The nanobody in this study covered a mostly helical face of a conserved plasmid protein from Treponema primitia. That surface ran from a strand near the start of the chain across neighbouring helices and the turn between them, with acidic side chains scattered among nonpolar ones.

The target sequence, possibly a single domain of the protein: MGYEIRFLDSALEDVDSIIVYLSQFYPSTPQKFLDALERCTVNLKNNPVMYALYPDNPAFRRVVLSDYLVFYKVDEEKSLVEIYRILHGSRNLSQNIPEQGSQ

The starting nanobody: QVQLVESGGGLVQAGGSLRLSCAASGSISSINIMGWYRQAPGKQRELVATINSRGAAAYADSVKGRFTISRDNAKNTVYLQMNSLKPEDTAVYYCRHFDLGSTSLNSYWGQGTQVTVSS

The predicted pose of the binder on its target:
Amino acid sequence: MGYEIRFLDSALEDVDSIIVYLSQFYPSTPQKFLDALERCTVNLKNNPVMYALYPDNPAFRRVVLSDYLVFYKVDEEKSLVEIYRILHGSRNLSQNIPEQGSQ
Amino acid sequence: QVQLVESGGGLVQAGGSLRLSCAASGSISSINIMGWYRQAPGKQRELVATINSRGAAAYADSVKGRFTISRDNAKNTVYLQMNSLKPEDTAVYYCRHFDLGSTSLNSYWGQGTQVTVSS
Repeated sequence: MGYEIRFLDSALEDVDSIIVYLSQFYPSTPQKFLDALERCTVNLKNNPVMYALYPDNPAFRRVVLSDYLVFYKVDEEKSLVEIYRILHGSRNLSQNIPEQGSQ
Repeated sequence: QVQLVESGGGLVQAGGSLRLSCAASGSISSINIMGWYRQAPGKQRELVATINSRGAAAYADSVKGRFTISRDNAKNTVYLQMNSLKPEDTAVYYCRHFDLGSTSLNSYWGQGTQVTVSS
């Protein structure tokens, strides 16, 4: 069973903001983040349930990438991993995570 | 898919200047970061400069003040202006492009262009 990855618009905006922020430091900093995210997407294609459910909202699973958290859902019927948000671990996650999904 | 074509390398005397270009073509996403790496013989490839899609640039300490990265988003082309070149800048220079689309995150490398700085 092969899975595809989809970044929701919110996740794309998160990455863009992270790159802008990290670009204020060394040039390697945004590159290291993107390298880690790329590896994460490869892992998710191979094993979409590799990472634990997010206890506060189990509609999501959570990946830790250094200081950042990737929140995603698995749609088994469509063989699809949907990446919803990528947030710094220090942020108030209850305000930034989509409400627990109804469908 | 993204293809990268570097140009502008060559032989130059110390103190001289070169301008490298890296043209990206294909399916290019609005969220991307482009950069220049270099690799001297027997050494690890090192990051020289990066520029994000909004034009924010960062430099390795070894090239600050001498090199300037810029981009033309309409042409999907990144430039590296290299001034006050030194023999230790001799390397193959590679363009790298990270591309983030809704269904993929991929990185691409160019073939490389040789820069040789004679003493």

Residues are numbered sequentially along each chain, not by an antibody scheme. All structures and all effects of mutations were computed, and none was measured.

At the start, the binder's CDR1 lay against the target's Leu12, Asp16, Pro30 and Leu34. CDR2 and the nearby framework covered Asp16 through Gln31, while CDR3 reached from Phe7 to Glu38. A script chose the mutations, applying each set to the best design so far, here called the working design.

In terms of predicted binding, I31V+S102A was neither a gain nor a loss. In the binder's CDR1, the shorter Val31 still touched the target's Asp16 but no longer reached Leu12. In CDR3, Ala102 kept the hydrogen bond that serine had made with the target's Phe7, a backbone-to-backbone bond that needs no side-chain hydroxyl. The starting sequence remained the working design.

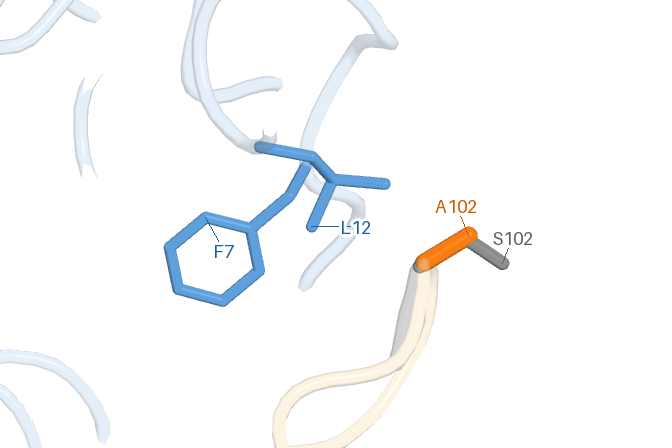
S102A beside the target's Phe7 and Leu12, with the old side chain in gray, the new one in orange and target residues in blue. Here and below, any dashes link polar atoms that lie close in one sampled model; the description keeps to bonds found in a majority of the models.

One would expect the N52T mutant to bind far more tightly than the working design. The binder's Asn52, in CDR2, had rested on the target's Ile19, and threonine reached Val20 as well. Nearby, the binder's Arg54 gained packing against Asp16, Ala56 against Val20 and Ala58 against Ser23. A compact side chain with a methyl group probably suited this nonpolar patch better than an amide, letting the loop settle along the helix. N52T was carried forward.

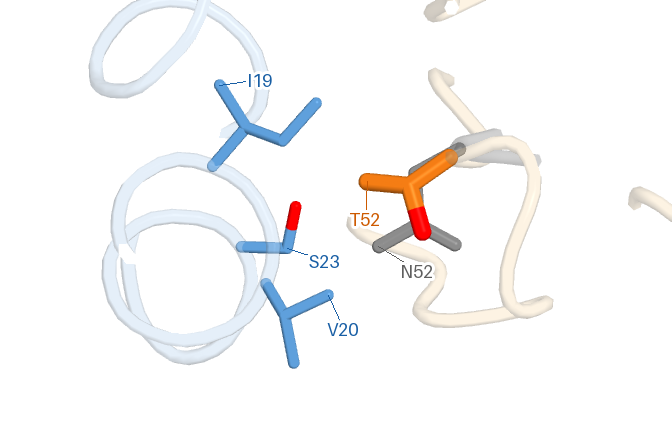
N52T with the target's Ile19, Val20 and Ser23.

L105Y presumably made the binder far inferior to the working design, judging by the prediction. Leu105 in CDR3 had nestled against the target's Leu37 and Glu38. With tyrosine, the complex could not be modelled confidently, so there were no reliable new contacts to compare. The long, rigid ring may have been too big for the site.

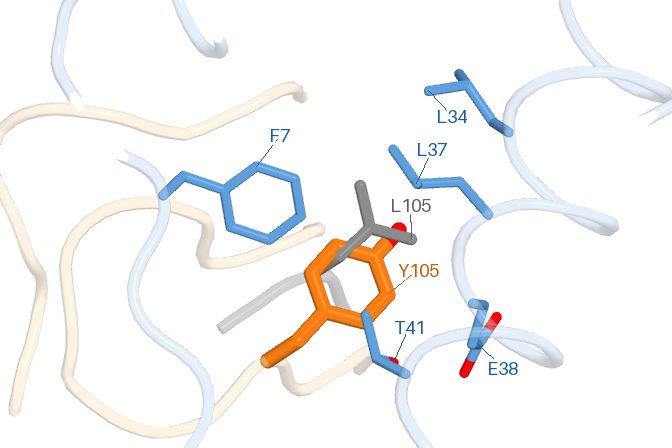
L105Y with the target's Leu34, Leu37, Glu38 and Thr41.

The computed verdict on S102R+N106T was an improvement. The binder's Arg102 preserved the backbone hydrogen bond to the target's Phe7 and added a salt bridge to Asp9. Further along CDR3, Thr106 only grazed the target's Glu38, as asparagine had. The new charge pair was the likelier explanation, although neither mutation was tried alone. Both joined the working design.

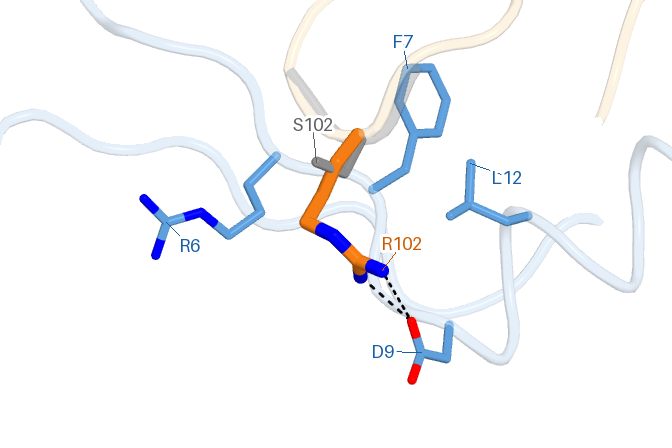
S102R with the target's Arg6, Phe7, Asp9 and Leu12.

The R96S+L100F mutant was predicted to lose a great deal of affinity. Arg96, at the base of the binder's CDR3, had formed a hydrogen bond with the target's Gln31 and a salt bridge with Asp35, whereas serine made no lasting contact. Phe100 kept leucine's contacts with the target's Phe7, Leu12 and Val15 and spread onto Leu34 and Leu37, while the binder's Phe98 came away from Asp35 and Glu38. Lost charge pairing, crowding by the new ring, or both could have been responsible.

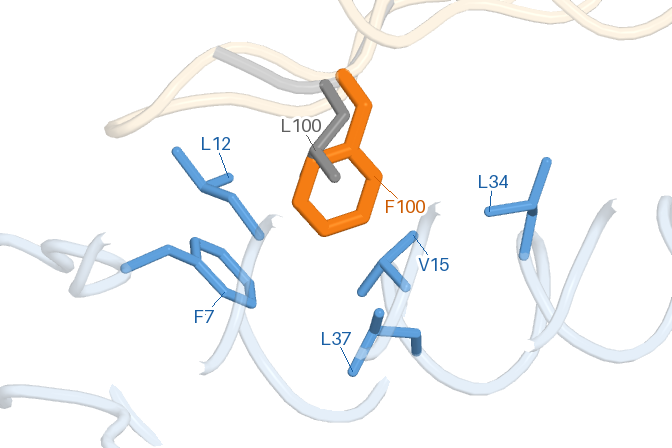
L100F with the target's Phe7, Leu12, Val15, Leu34 and Leu37.

For modelled binding, T52P+F98I was a step backward. In CDR2, Pro52 held on to the target's Ile19 but lost Val20. In CDR3, Ile98 kept Leu34 and met Gln31, giving up phenylalanine's contacts with Asp35 and Glu38. The changes spread further: the binder's Ala56 traded packing on Val20 for a backbone hydrogen bond to Ser23, Ile33 picked up Ile19, and Leu47 and Thr50 slipped off Gln31 and Pro27, respectively. Proline might have reshaped CDR2, but the blame could not be assigned to either mutation.

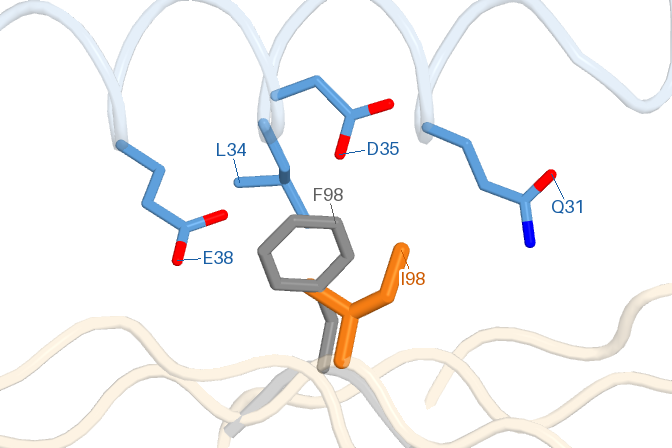
F98I with the target's Gln31, Leu34, Asp35 and Glu38.

The T52I+A56H mutant would be expected to bind more weakly than the working design. The binder's Ile52 extended from the target's Ile19 and Val20 to Ser23, and Ile33 gained Ile19. However, His56 only brushed Val20 and Ser23, where alanine had sat against Val20, and the binder's Ala58 lost Ser23. Together, the larger side chains may have propped CDR2 away from the helix.

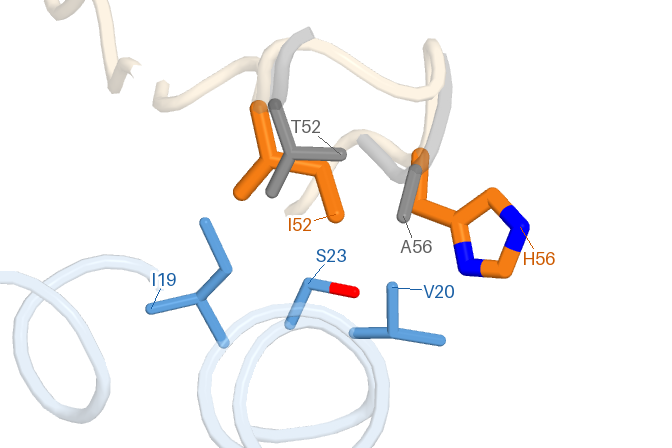
T52I and A56H with the target's Ile19, Val20 and Ser23.

As modelled, I31T+S104W left the binder far inferior to the working design. Thr31 in CDR1 lost the target's Leu12 and hardly reached Asp16. In CDR3, Ser104 had just skimmed the target's Phe7, while tryptophan leaned on Lys45 instead. Elsewhere, the binder's Ile33, Leu47 and Thr50 lost Pro30, Ser28 and Pro27, respectively. This loosening suggested that the whole nanobody had shifted, perhaps to accommodate the tryptophan, though the more polar residue at position 31 could have contributed.

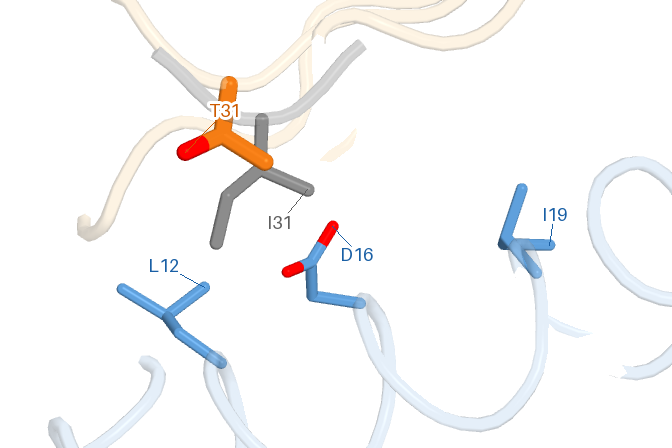
I31T with the target's Leu12, Asp16 and Ile19.

I31V on its own came out as a neutral change in the prediction. Once again, the binder's valine kept the target's Asp16 and let go of Leu12. That CDR1 contact with Leu12 therefore seemed dispensable, and its loss alone was unlikely to explain the previous mutant's decline. The working design kept isoleucine.

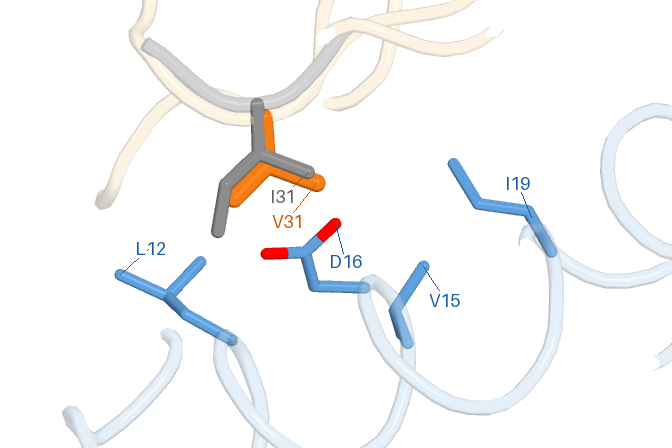
I31V with the target's Leu12, Val15, Asp16 and Ile19.

The single mutant L100F lost much of its predicted affinity. The binder's Leu100 had fitted against the target's Phe7, Leu12 and Val15. This time phenylalanine retained only Leu12 and Val15, and the binder's Phe98 lost Glu38. Both mutants carrying Phe100 fared badly despite different contacts, suggesting that this hydrophobic site preferred leucine's size and branched shape to a flat ring. Since L100F was so damaging by itself, the earlier pairing revealed little about the cost of R96S.

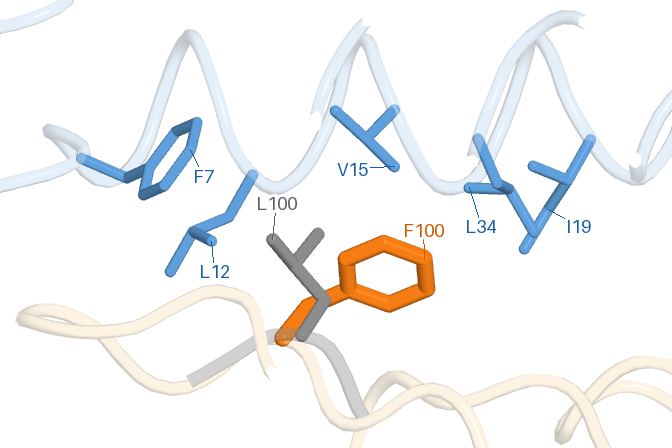
L100F with the target's Phe7, Leu12, Val15, Ile19 and Leu34.

Y59F brought neither a gain nor a loss in computed binding. At the end of the binder's CDR2, either ring made only glancing contact with the target's Pro27, so the tyrosine hydroxyl apparently did little for the interface. The mutation was not kept.

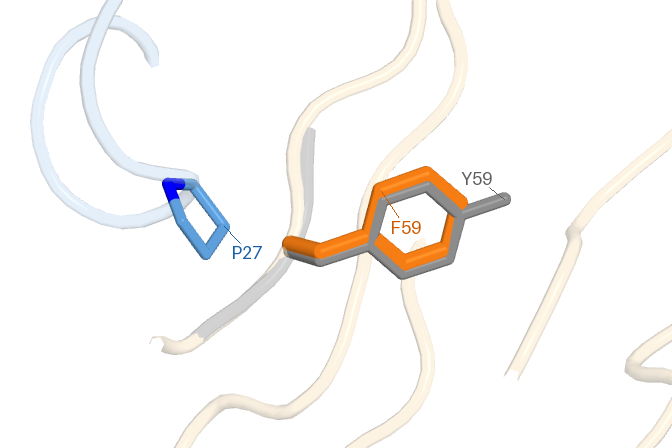
Y59F beside the target's Pro27.

One would expect R54I to bind far more weakly than the working design. Arg54 in CDR2 had lain along the target's Asp16 and Val20 and formed a salt bridge with the aspartate. Isoleucine kept only Val20, and the binder's Phe98 also lost Glu38. Arginine probably suited the spot because its long stem could cover nonpolar surface while its tip paired with the acid, something isoleucine cannot do.

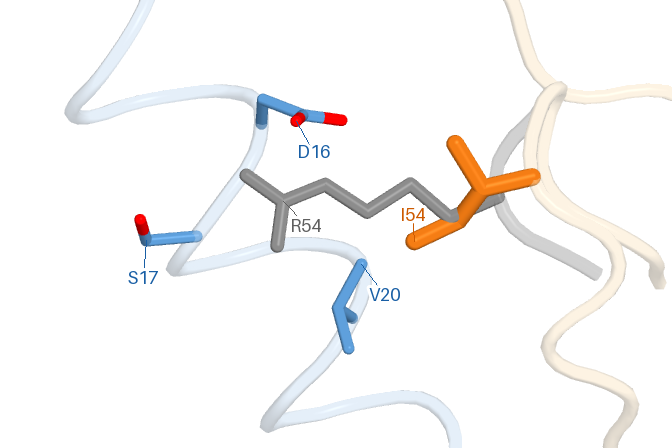
R54I with the target's Asp16, Ser17 and Val20.

T103I presumably made the binder inferior to the working design, going by the model. Both threonine and isoleucine at this CDR3 position made only marginal contact with the target's Ile5, so the contacts did not explain the decline.

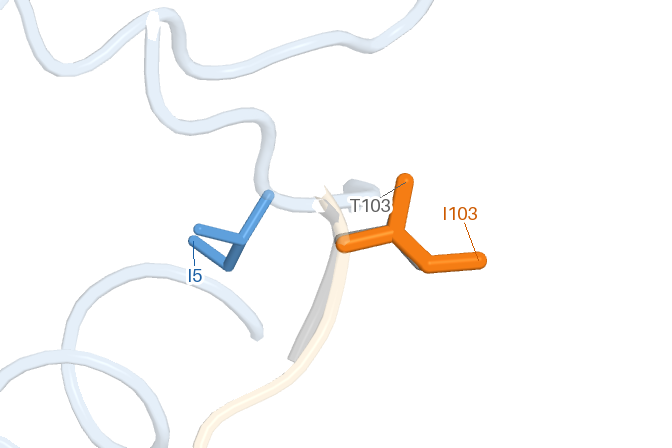
T103I beside the target's Ile5.

The predicted result for T50M was a large setback. Thr50 in CDR2 had been tucked against the target's Pro27 and Gln31, and methionine gave these up for Pro30. The binder's Ile33 moved from Pro30 to Ile19, while Leu47 lost Gln31 and Thr52 lost Val20. The longer side chain seemed to take up a neighbour's space and unsettle the packing around it.

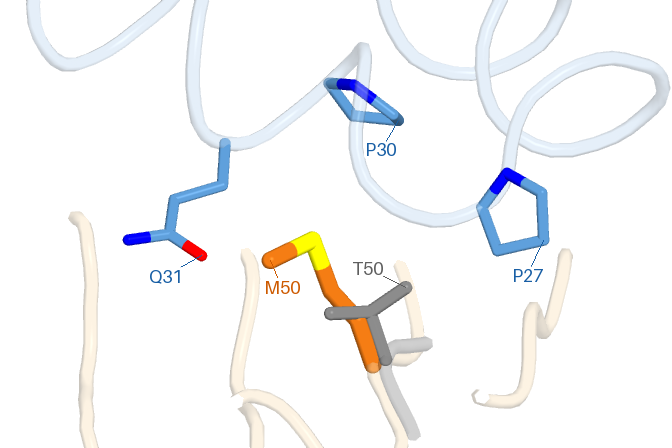
T50M with the target's Pro27, Pro30 and Gln31.

The A58S mutant kept roughly the same predicted affinity. Ser58 in CDR2 retained alanine's contacts with the target's Ser23 and Pro27 and added hydrogen bonds to the backbone of Ser23 and Phe25. Those bonds may only have replaced ones the same groups could make with water. Alanine stayed in the working design.

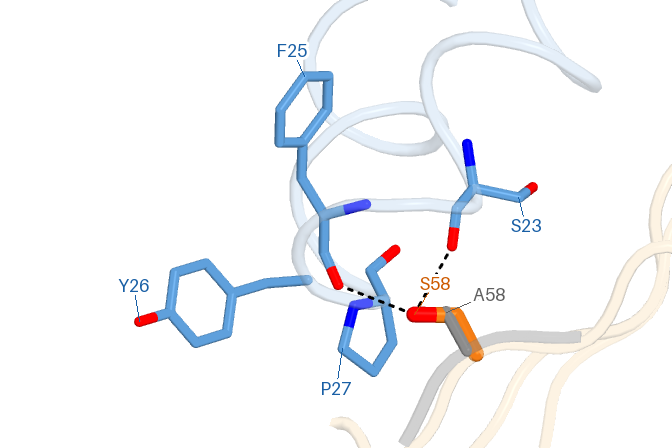
A58S with the target's Ser23, Phe25, Tyr26 and Pro27.

In terms of predicted binding, F98T was an improvement over the working design. Phe98 in CDR3 had spanned the target's Leu34, Asp35 and Glu38. Threonine kept Leu34, left the acidic residues and formed a hydrogen bond with Gln31, against which the binder's Arg96 now packed as well. The binder's Thr52 lost Val20, so that contact was evidently not essential. Threonine probably matched this mixed surface by offering a methyl group to the leucine and a hydroxyl to the glutamine. Isoleucine lacks that hydroxyl, though it was only tried alongside T52P. F98T was kept.

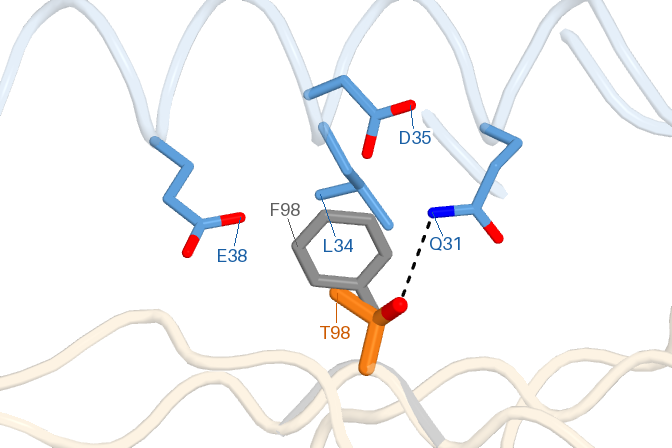
F98T with the target's Gln31, Leu34, Asp35 and Glu38.

The best design overall was thus N52T+F98T+S102R+N106T, which had a confidently modelled interface and was predicted to bind far better than the starting nanobody.

Its sequence: QVQLVESGGGLVQAGGSLRLSCAASGSISSINIMGWYRQAPGKQRELVATITSRGAAAYADSVKGRFTISRDNAKNTVYLQMNSLKPEDTAVYYCRHTDLGRTSLTSYWGQGTQVTVSS

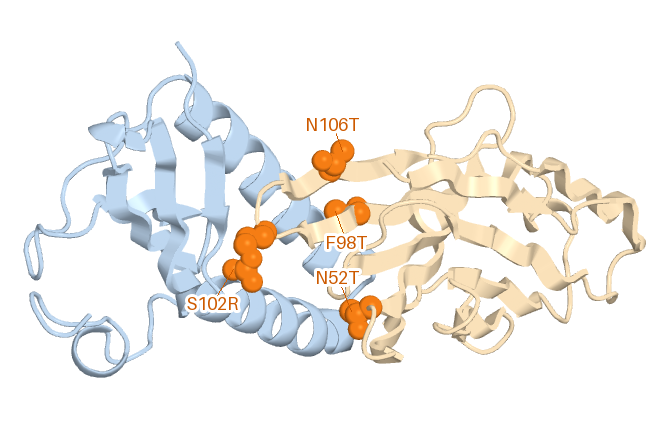
The final complex, with the target in pale blue, the binder in pale orange and the side chains that differ from the start as orange spheres.

For this target, the predictions favored a binder that met acidic residues with arginines: position 54 against the target's Asp16, 102 against Asp9 and 96 against Asp35. The evidence was clearest for Arg54, the only one changed in isolation. Position 102 also held the target's Phe7 through the backbone, whichever side chain was tried. At the nonpolar sites, the models favored leucine at binder position 100, against Phe7, Leu12 and Val15, and at 105, against Leu37 and Glu38. Compact threonines did best at 50 beside Pro27, at 52 on Ile19, and at 98 between Gln31 and Leu34, with small residues at 56 and 58 lying along the helix.

Conservative swaps at binder positions 31, 58 and 59 made little predicted difference. The changes to avoid were aromatic rings at 100 or 105, methionine at 50, loss of the arginine at 54 and, for unclear reasons, isoleucine at 103. Histidine at 56 and tryptophan at 104 were suspect too, though each appeared only with another mutation. Overall, the predictions favored paired charges and closely fitting side chains over added bulk.